# Editing a minibinder against an Aliiroseovarius hydrolase-like protein

A tryptophan, the only aromatic residue in the binding site, sat on a target helix that also offered isoleucine, leucine and threonine side chains, with charged and polar groups nearby. The target was a beta-lactamase hydrolase-like protein from Aliiroseovarius, and the binder was a helical, 79-residue minibinder. All structures and binding effects described here were computed rather than measured.

Target sequence: MQTRKLDDTITVSHQIAIEDVQAIRDQGFTLLMCNRPDGEDPGQPNWADVQAAAEAVGLKTAFLPVSSREDAIAMREPFLVEMAAADGPVFAYCRTGTRCEILWTLSNS

Starting binder sequence: MKKKDIKNLKIEQFESPREFHVYMMAHVGPEQLEEVMEKLGLTEEEKKELRRVYKSPNAKDIEDFLERLYKELKRRANQ

Backbone model:
């Protein structure tokens, strides 16, 4: 997994594989957030499958897809709700982590 | 907020395509876009494409274009 820790509350990542979900749980993350819409690239795991794997290992999930700047703005409030409700550090992913970082930047201004 | 403000914006203030992308999406809305394009010295062709991708429902359009734009603007600034 290619990750970047933005602060004590959130780490952002490139697209993950289903097999990575257990490791995310084992590293102490409490919420797996997806900021990537389904269907962007061939071979991209569907969110439903990633979510099922997370639930199987007791990892809470949130789906806040971002396809545009407008989406990022609209997801600011849900993002703040999820971050406030999280019981510990959050792991967020999209294609490269950049949309996750945009959302975090918008929310921390 | 970082030291970057629109009045004095220069491409040299960004260290990576990712930093540029985050800045554009987080701080440059429709109302600021024209001024930013002028400050960064975009060509008319580049402005047309940036306006198009800013409205695109496909995140890959803006991601791919901003990476190419960043590299080109950096190349021009180093000449």

Each variant was built on and compared with the reference, meaning the best design up to that point.

## Variant 1: p.Glu63Gly

Binder Glu63, in helix 4, formed salt bridges with target Arg95 and Arg99. Replacing it with glycine was predicted to stabilize the complex, and the edit was kept. Gly63 made no steady contact. Binder His27 gained packing against target Thr105, while several other contacts disappeared, so the contacts did not readily explain the gain.

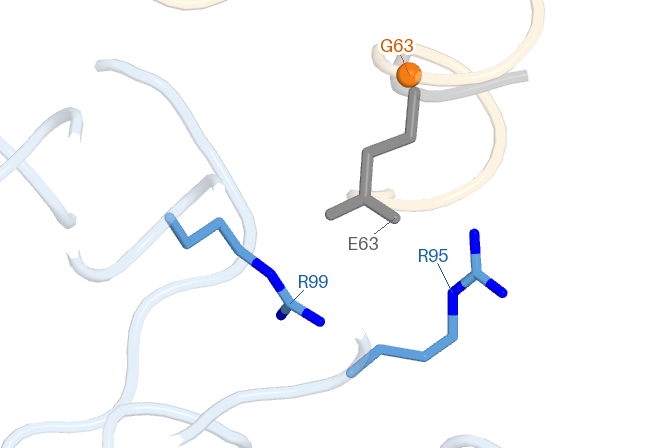
The p.Glu63Gly edit, with the old side chain in gray, the new residue in orange, and target Arg95 and Arg99 in blue. In every panel, a dashed line is a polar contact in that particular model; the description keeps to bonds found in a majority of the models.

## Variant 2: p.Lys4Tyr

Lys4, in a loop near the binder's N-terminus, had no lasting target contact. Tyrosine gave a better predicted binder, which became the reference. Tyr4 also stayed off the target, but binder Met1 now met target Trp104, and binder Arg18 met target Thr98. The benefit may have come indirectly, through a repositioned terminus.

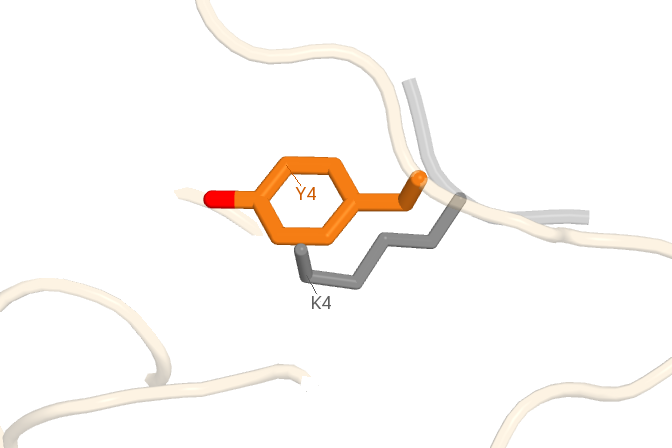
The p.Lys4Tyr edit, with no target residue near enough to draw.

## Variant 3: p.Val22Ile, p.Met25Phe, p.His27Phe

In binder helix 1, Val22 touched target Glu101, Ile102 and Thr105, and His27 touched target Thr105. Binder Met25 lay against target Arg69 and Ile102, with a backbone hydrogen bond to the arginine. The modelled interaction got much weaker, and the edits were dropped. Most contacts survived, although Ile22 lost Thr105 and binder Met1 left target Trp104. The bulkier side chains possibly fitted less well.

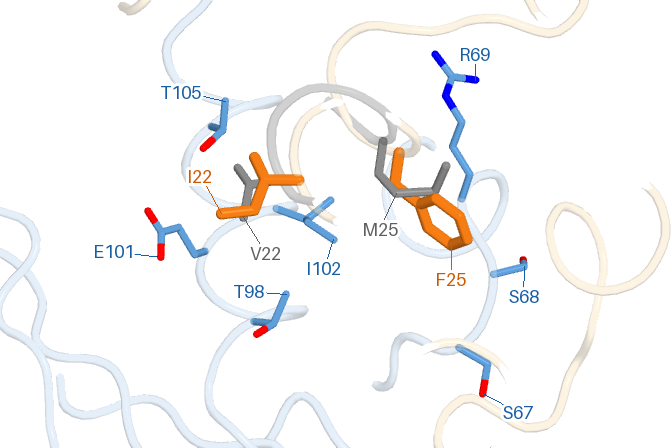
The p.Val22Ile and p.Met25Phe edits near target Arg69, Glu101, Ile102 and Thr105.

## Variant 4: p.His21Lys, p.Met25Trp, p.Ala59Asn

In binder helix 1, His21 rested on target Thr98, and Met25 on target Arg69 and Ile102. Ala59, in binder helix 4, touched target Ser67 and Arg99 and shared a backbone-to-backbone hydrogen bond with the serine. A large predicted loss left the reference unchanged. Lys21 only grazed the target, whereas Trp25 added target Ser68 and Ala72, and Asn59 hydrogen-bonded to target Glu40. The extra contacts may not have offset poorer packing at position 21.

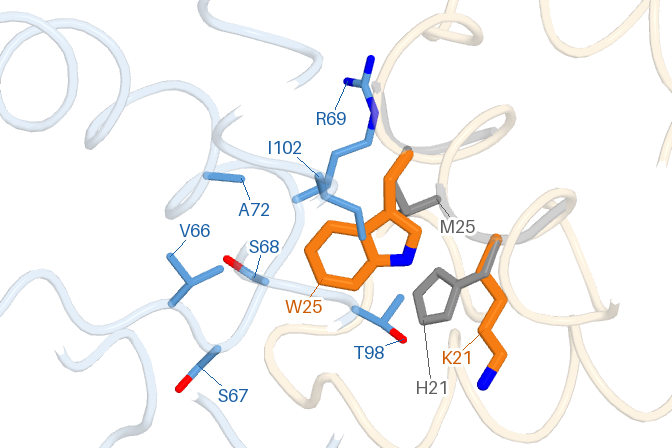
The p.Met25Trp and p.His21Lys edits near target Ser68, Arg69, Ala72, Thr98 and Ile102.

## Variant 5: p.Arg18Ser

Arg18, in binder helix 1, formed a salt bridge with target Glu101 and touched target Thr98 and the like-charged Arg4. Serine left predicted binding about the same and was not adopted. It hydrogen-bonded to Thr98, while binder Tyr54 gained a hydrogen bond to target Arg69. New bonds and relief from repulsion perhaps balanced the lost salt bridge.

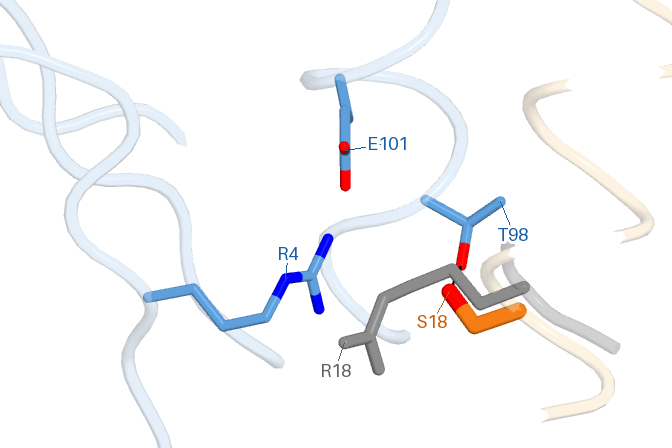
The p.Arg18Ser edit with target Arg4, Thr98 and Glu101.

## Variant 6: p.Met25Asp, p.Ala26Tyr, p.Tyr54Trp

Binder Met25 contacted target Arg69 and Ile102, and its neighbor Ala26 sat against target Thr105 and Leu106. Tyr54, in binder helix 3, also leaned on Arg69. This was a far poorer predicted binder and was discarded. No reliable bound arrangement emerged, so new contacts could not be assigned. A charge beside Ile102 or a ring replacing alanine could plausibly have disrupted packing.

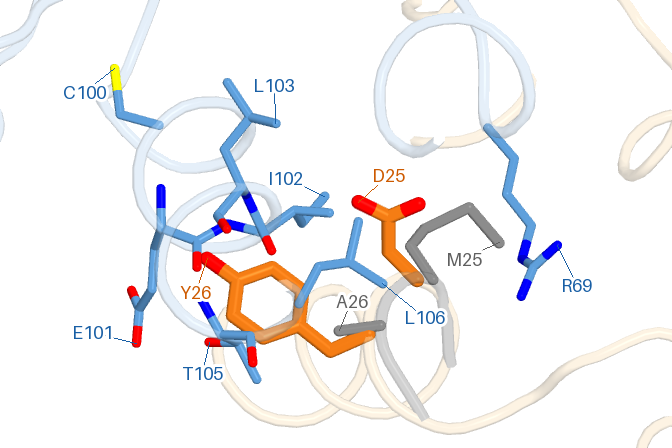
The p.Ala26Tyr and p.Met25Asp edits, overlaid on the reference pose, near target Arg69, Ile102, Thr105 and Leu106.

## Variant 7: p.Ile62Leu

Ile62, in binder helix 4, was in contact with target Ser68. Leucine was predicted to destabilize the complex greatly and was rejected. Leu62 held no steady contact, and binder Ala59 lost target Arg99. Moving the side chain's branch point may have altered how helix 4 sat against the target.

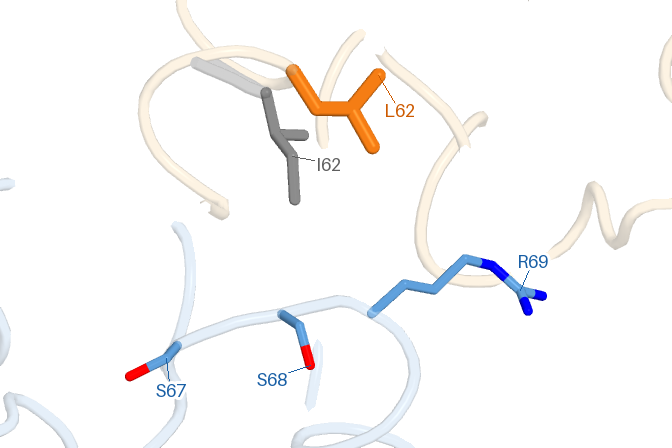
The p.Ile62Leu edit beside target Ser67, Ser68 and Arg69.

## Variant 8: p.Arg18Asp, p.His27Leu, p.Ala59Leu

Binder Arg18 met target Arg4, Thr98 and Glu101; binder His27 met target Thr105; and binder Ala59 met target Ser67 and Arg99. The predicted loss was large, so the reference stood. Asp18 hydrogen-bonded to Thr98 but made no salt bridge, Leu27 kept Thr105, and Leu59 added target Ser68. Crowding at position 59 was one possible cause, though no edit was isolated.

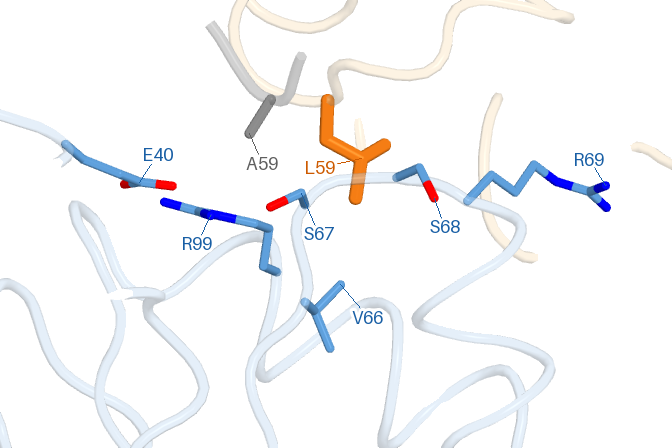
The p.Ala59Leu edit with target Ser67, Ser68 and Arg99.

## Variant 9: p.Arg18Glu, p.Ala26Leu, p.Ala59Leu

Binder Arg18 and Ala59 started with those same partners, and binder Ala26 with target Thr105 and Leu106. The modelled interaction became far weaker, and nothing was kept. Glu18 hydrogen-bonded to target His14, Leu26 retained its partners, and Leu59 spread onto target Ser68 and Arg69. The binder shifted, its Met1 leaving target Trp104 and Thr105 and its Val22 leaving target Ile102. Enlarging both alanines may have displaced it.

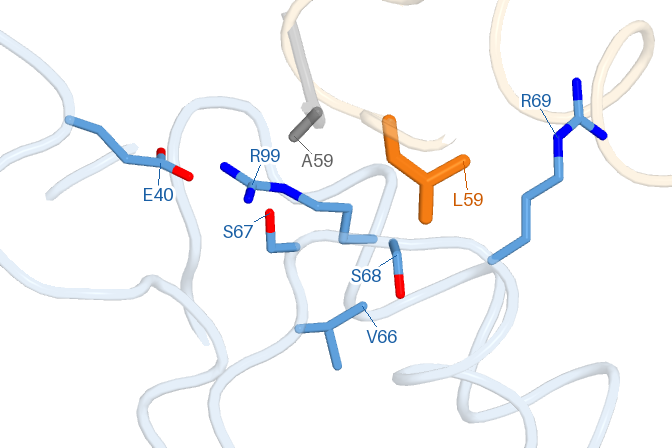
The p.Ala59Leu edit among target Ser67, Ser68, Arg69 and Arg99.

## Variant 10: p.Tyr23Phe, p.His27Tyr, p.Gly63Glu

Binder Tyr23, in helix 1, and Gly63 had no persistent target contacts, while binder His27 touched target Thr105. Together the edits brought a predicted gain, and all were carried forward. Phe23 stayed off the target, Tyr27 kept Thr105, and the restored Glu63 paired with target Arg95. Binder Ala26 gained target Ile102 and binder Tyr54 hydrogen-bonded to target Arg69, although binder Arg18 lost its salt bridge. Since removing Glu63 had helped earlier, either its value depended on context or the aromatic edits supplied the gain.

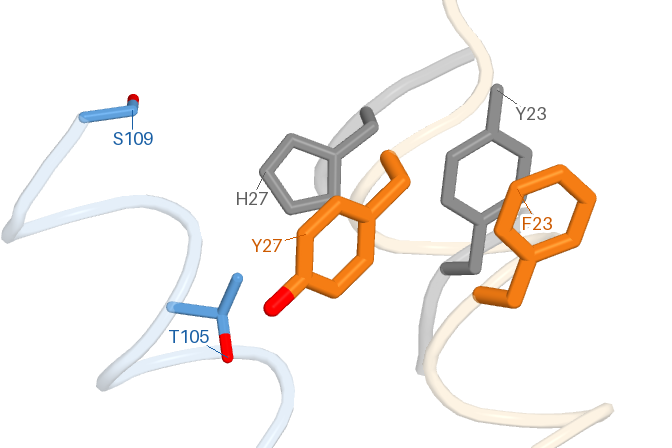
The p.His27Tyr and p.Tyr23Phe edits with target Thr105 and Ser109.

## Variant 11: p.Val22Trp

In the new reference, binder Val22 nestled against target Glu101 and Ile102. Tryptophan made a much poorer predicted binder and was dropped. It added packing and a hydrogen bond with target Thr105, but binder Met1 lost target Trp104 and Asn108, and binder Ala26 lost target Leu106. The large ring probably wedged the helices apart.

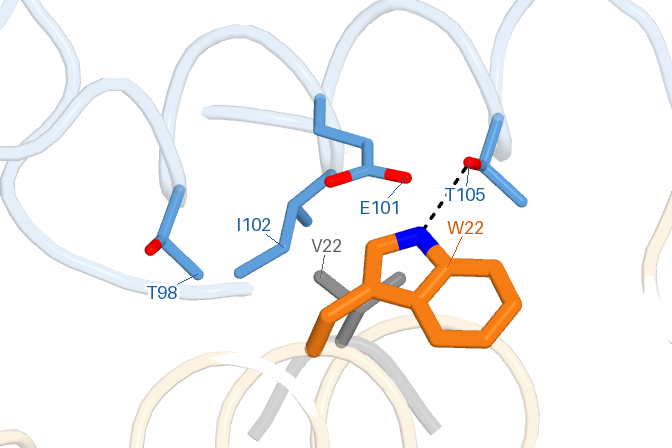
The p.Val22Trp edit facing target Glu101, Ile102 and Thr105.

## Variant 12: p.Pro57Lys

Pro57, in a binder loop, only brushed target Ser67 and Ser68. With lysine, the modelled interaction was essentially unchanged, and the reference stayed. Lys57 skimmed the same serines and target Glu70 without forming a salt bridge, which suggested a peripheral position.

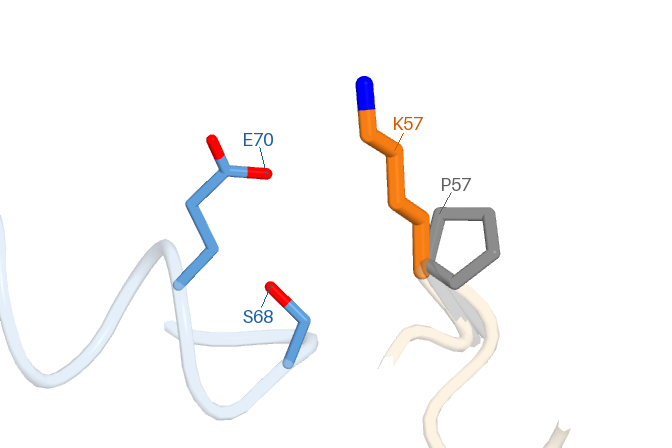
The p.Pro57Lys edit near target Ser68 and Glu70.

## Variant 13: p.Tyr54Asn

Binder Tyr54 both lay against and hydrogen-bonded to target Arg69. Asparagine was predicted to destabilize the complex and was not retained. It made no steady contact, and the backbone bond between binder Ala59 and target Ser67 vanished. The small amide presumably lacked the reach and flat surface that tyrosine offers an arginine.

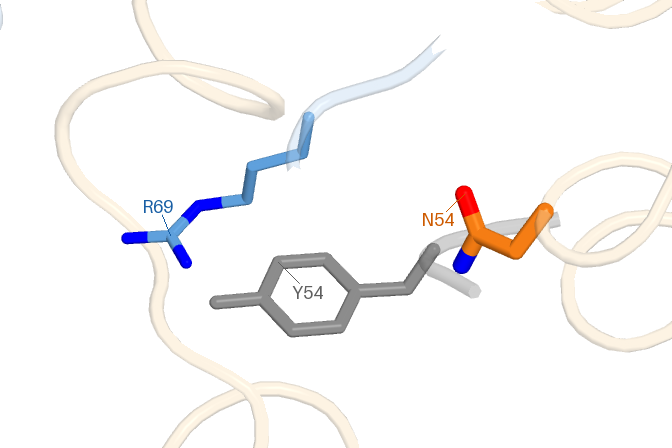
The p.Tyr54Asn edit beside target Arg69.

## Variant 14: p.Tyr54Gln

The same binder tyrosine, partner to target Arg69, was changed to a longer amide. The result was a predicted loss, so Tyr54 remained. Gln54 did not engage the target, and the same backbone bond disappeared. Extra length apparently could not replace the hydroxyl-bearing ring.

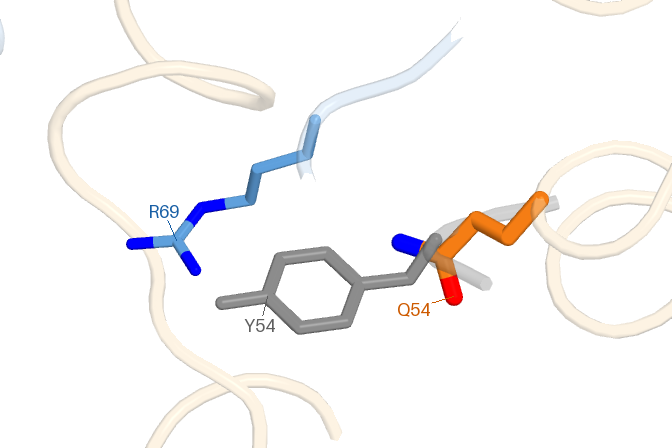
The p.Tyr54Gln edit beside target Arg69.

## Variant 15: p.His21Leu

Binder His21 sat against target Thr98. Leucine made the modelled interaction much weaker and was set aside. Leu21 still touched Thr98, but binder Arg18 no longer did, and salt bridges gained elsewhere did not compensate. Histidine's flat, polar ring may have suited this spot, though the contacts did not explain so large a loss.

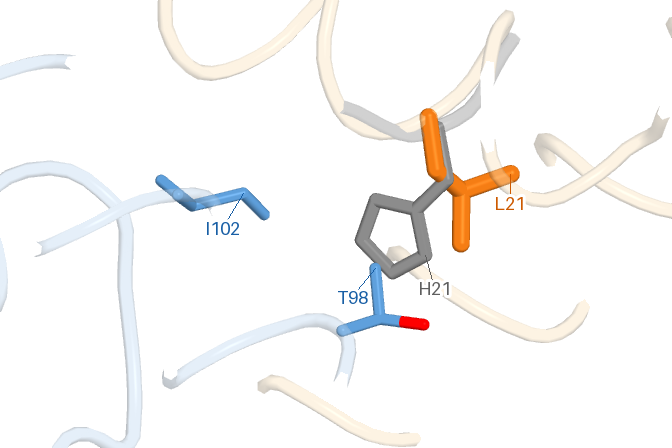
The p.His21Leu edit with target Thr98 and Ile102.

## Variant 16: p.Ala26Met

Binder Ala26 was tucked among target Ile102, Thr105 and Leu106. Methionine caused a large predicted loss and was discarded. Met26 lost Ile102, binder Tyr27 left Thr105, and binder Met1 left target Trp104 and Asn108. The space seemed too tight for a long side chain, consistent with the combinations containing tyrosine or leucine here.

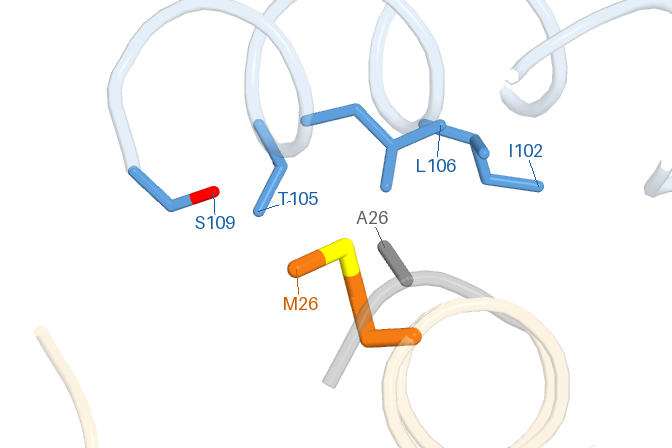
The p.Ala26Met edit among target Ile102, Thr105 and Leu106.

## Variant 17: p.His21Arg

Binder His21, resting on target Thr98, was changed to arginine. This was predicted to destabilize the complex severely, and the reference was retained. Arg21 hydrogen-bonded to Thr98, but binder Arg18 lost that residue, and binder Lys60 approached the like-charged target Arg95. A flexible, charged chain apparently could not reproduce the ring's fit.

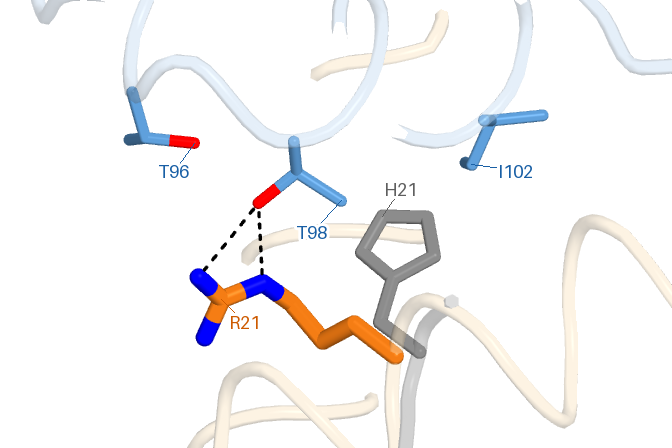
The p.His21Arg edit near target Thr96, Thr98 and Ile102.

## The final design and the target's preferences

Variant 10 was the best overall and a far better predicted binder than the start. It carried p.Lys4Tyr, p.Tyr23Phe and p.His27Tyr, with position 63 back to glutamate, and its interface was modelled with confidence.

Final binder sequence: MKKYDIKNLKIEQFESPREFHVFMMAYVGPEQLEEVMEKLGLTEEEKKELRRVYKSPNAKDIEDFLERLYKELKRRANQ

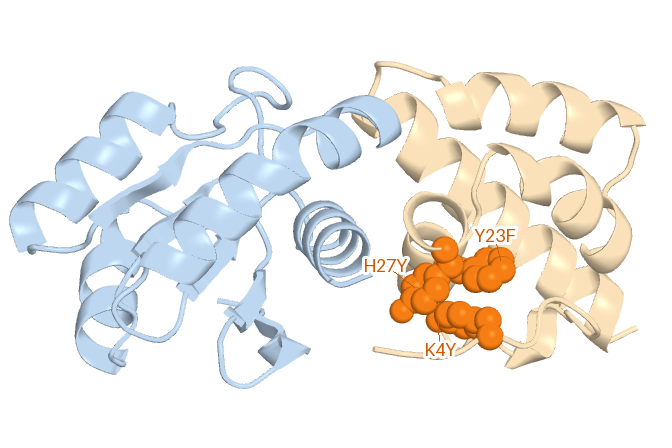
The final complex, with the target pale blue, the binder pale orange, and side chains that differ from the start as orange spheres.

The predictions favored a close fit between binder helix 1 and the target helix bearing Thr98, Ile102 and Thr105. On the binder, that meant histidine at 21, compact valine at 22 and small alanine at 26. Target Arg69 was best served by binder Tyr54 and Met25, while binder Ala59 and Ile62 suited the target's Ser67 and Ser68 loop. The support for Met25 and Ala59 came only from combined edits.

Tyrosine at binder position 4 was favored without any direct contact, and Phe23, Tyr27 and Glu63 were favored as a set. Binder positions 18 and 57 tolerated serine and lysine, respectively, and salt bridges were a poor guide to outcome. The predictions argued against adding bulk at 22, 26 and probably 59, replacing the rings at 21 and 54, or swapping in even the closely related leucine at 62.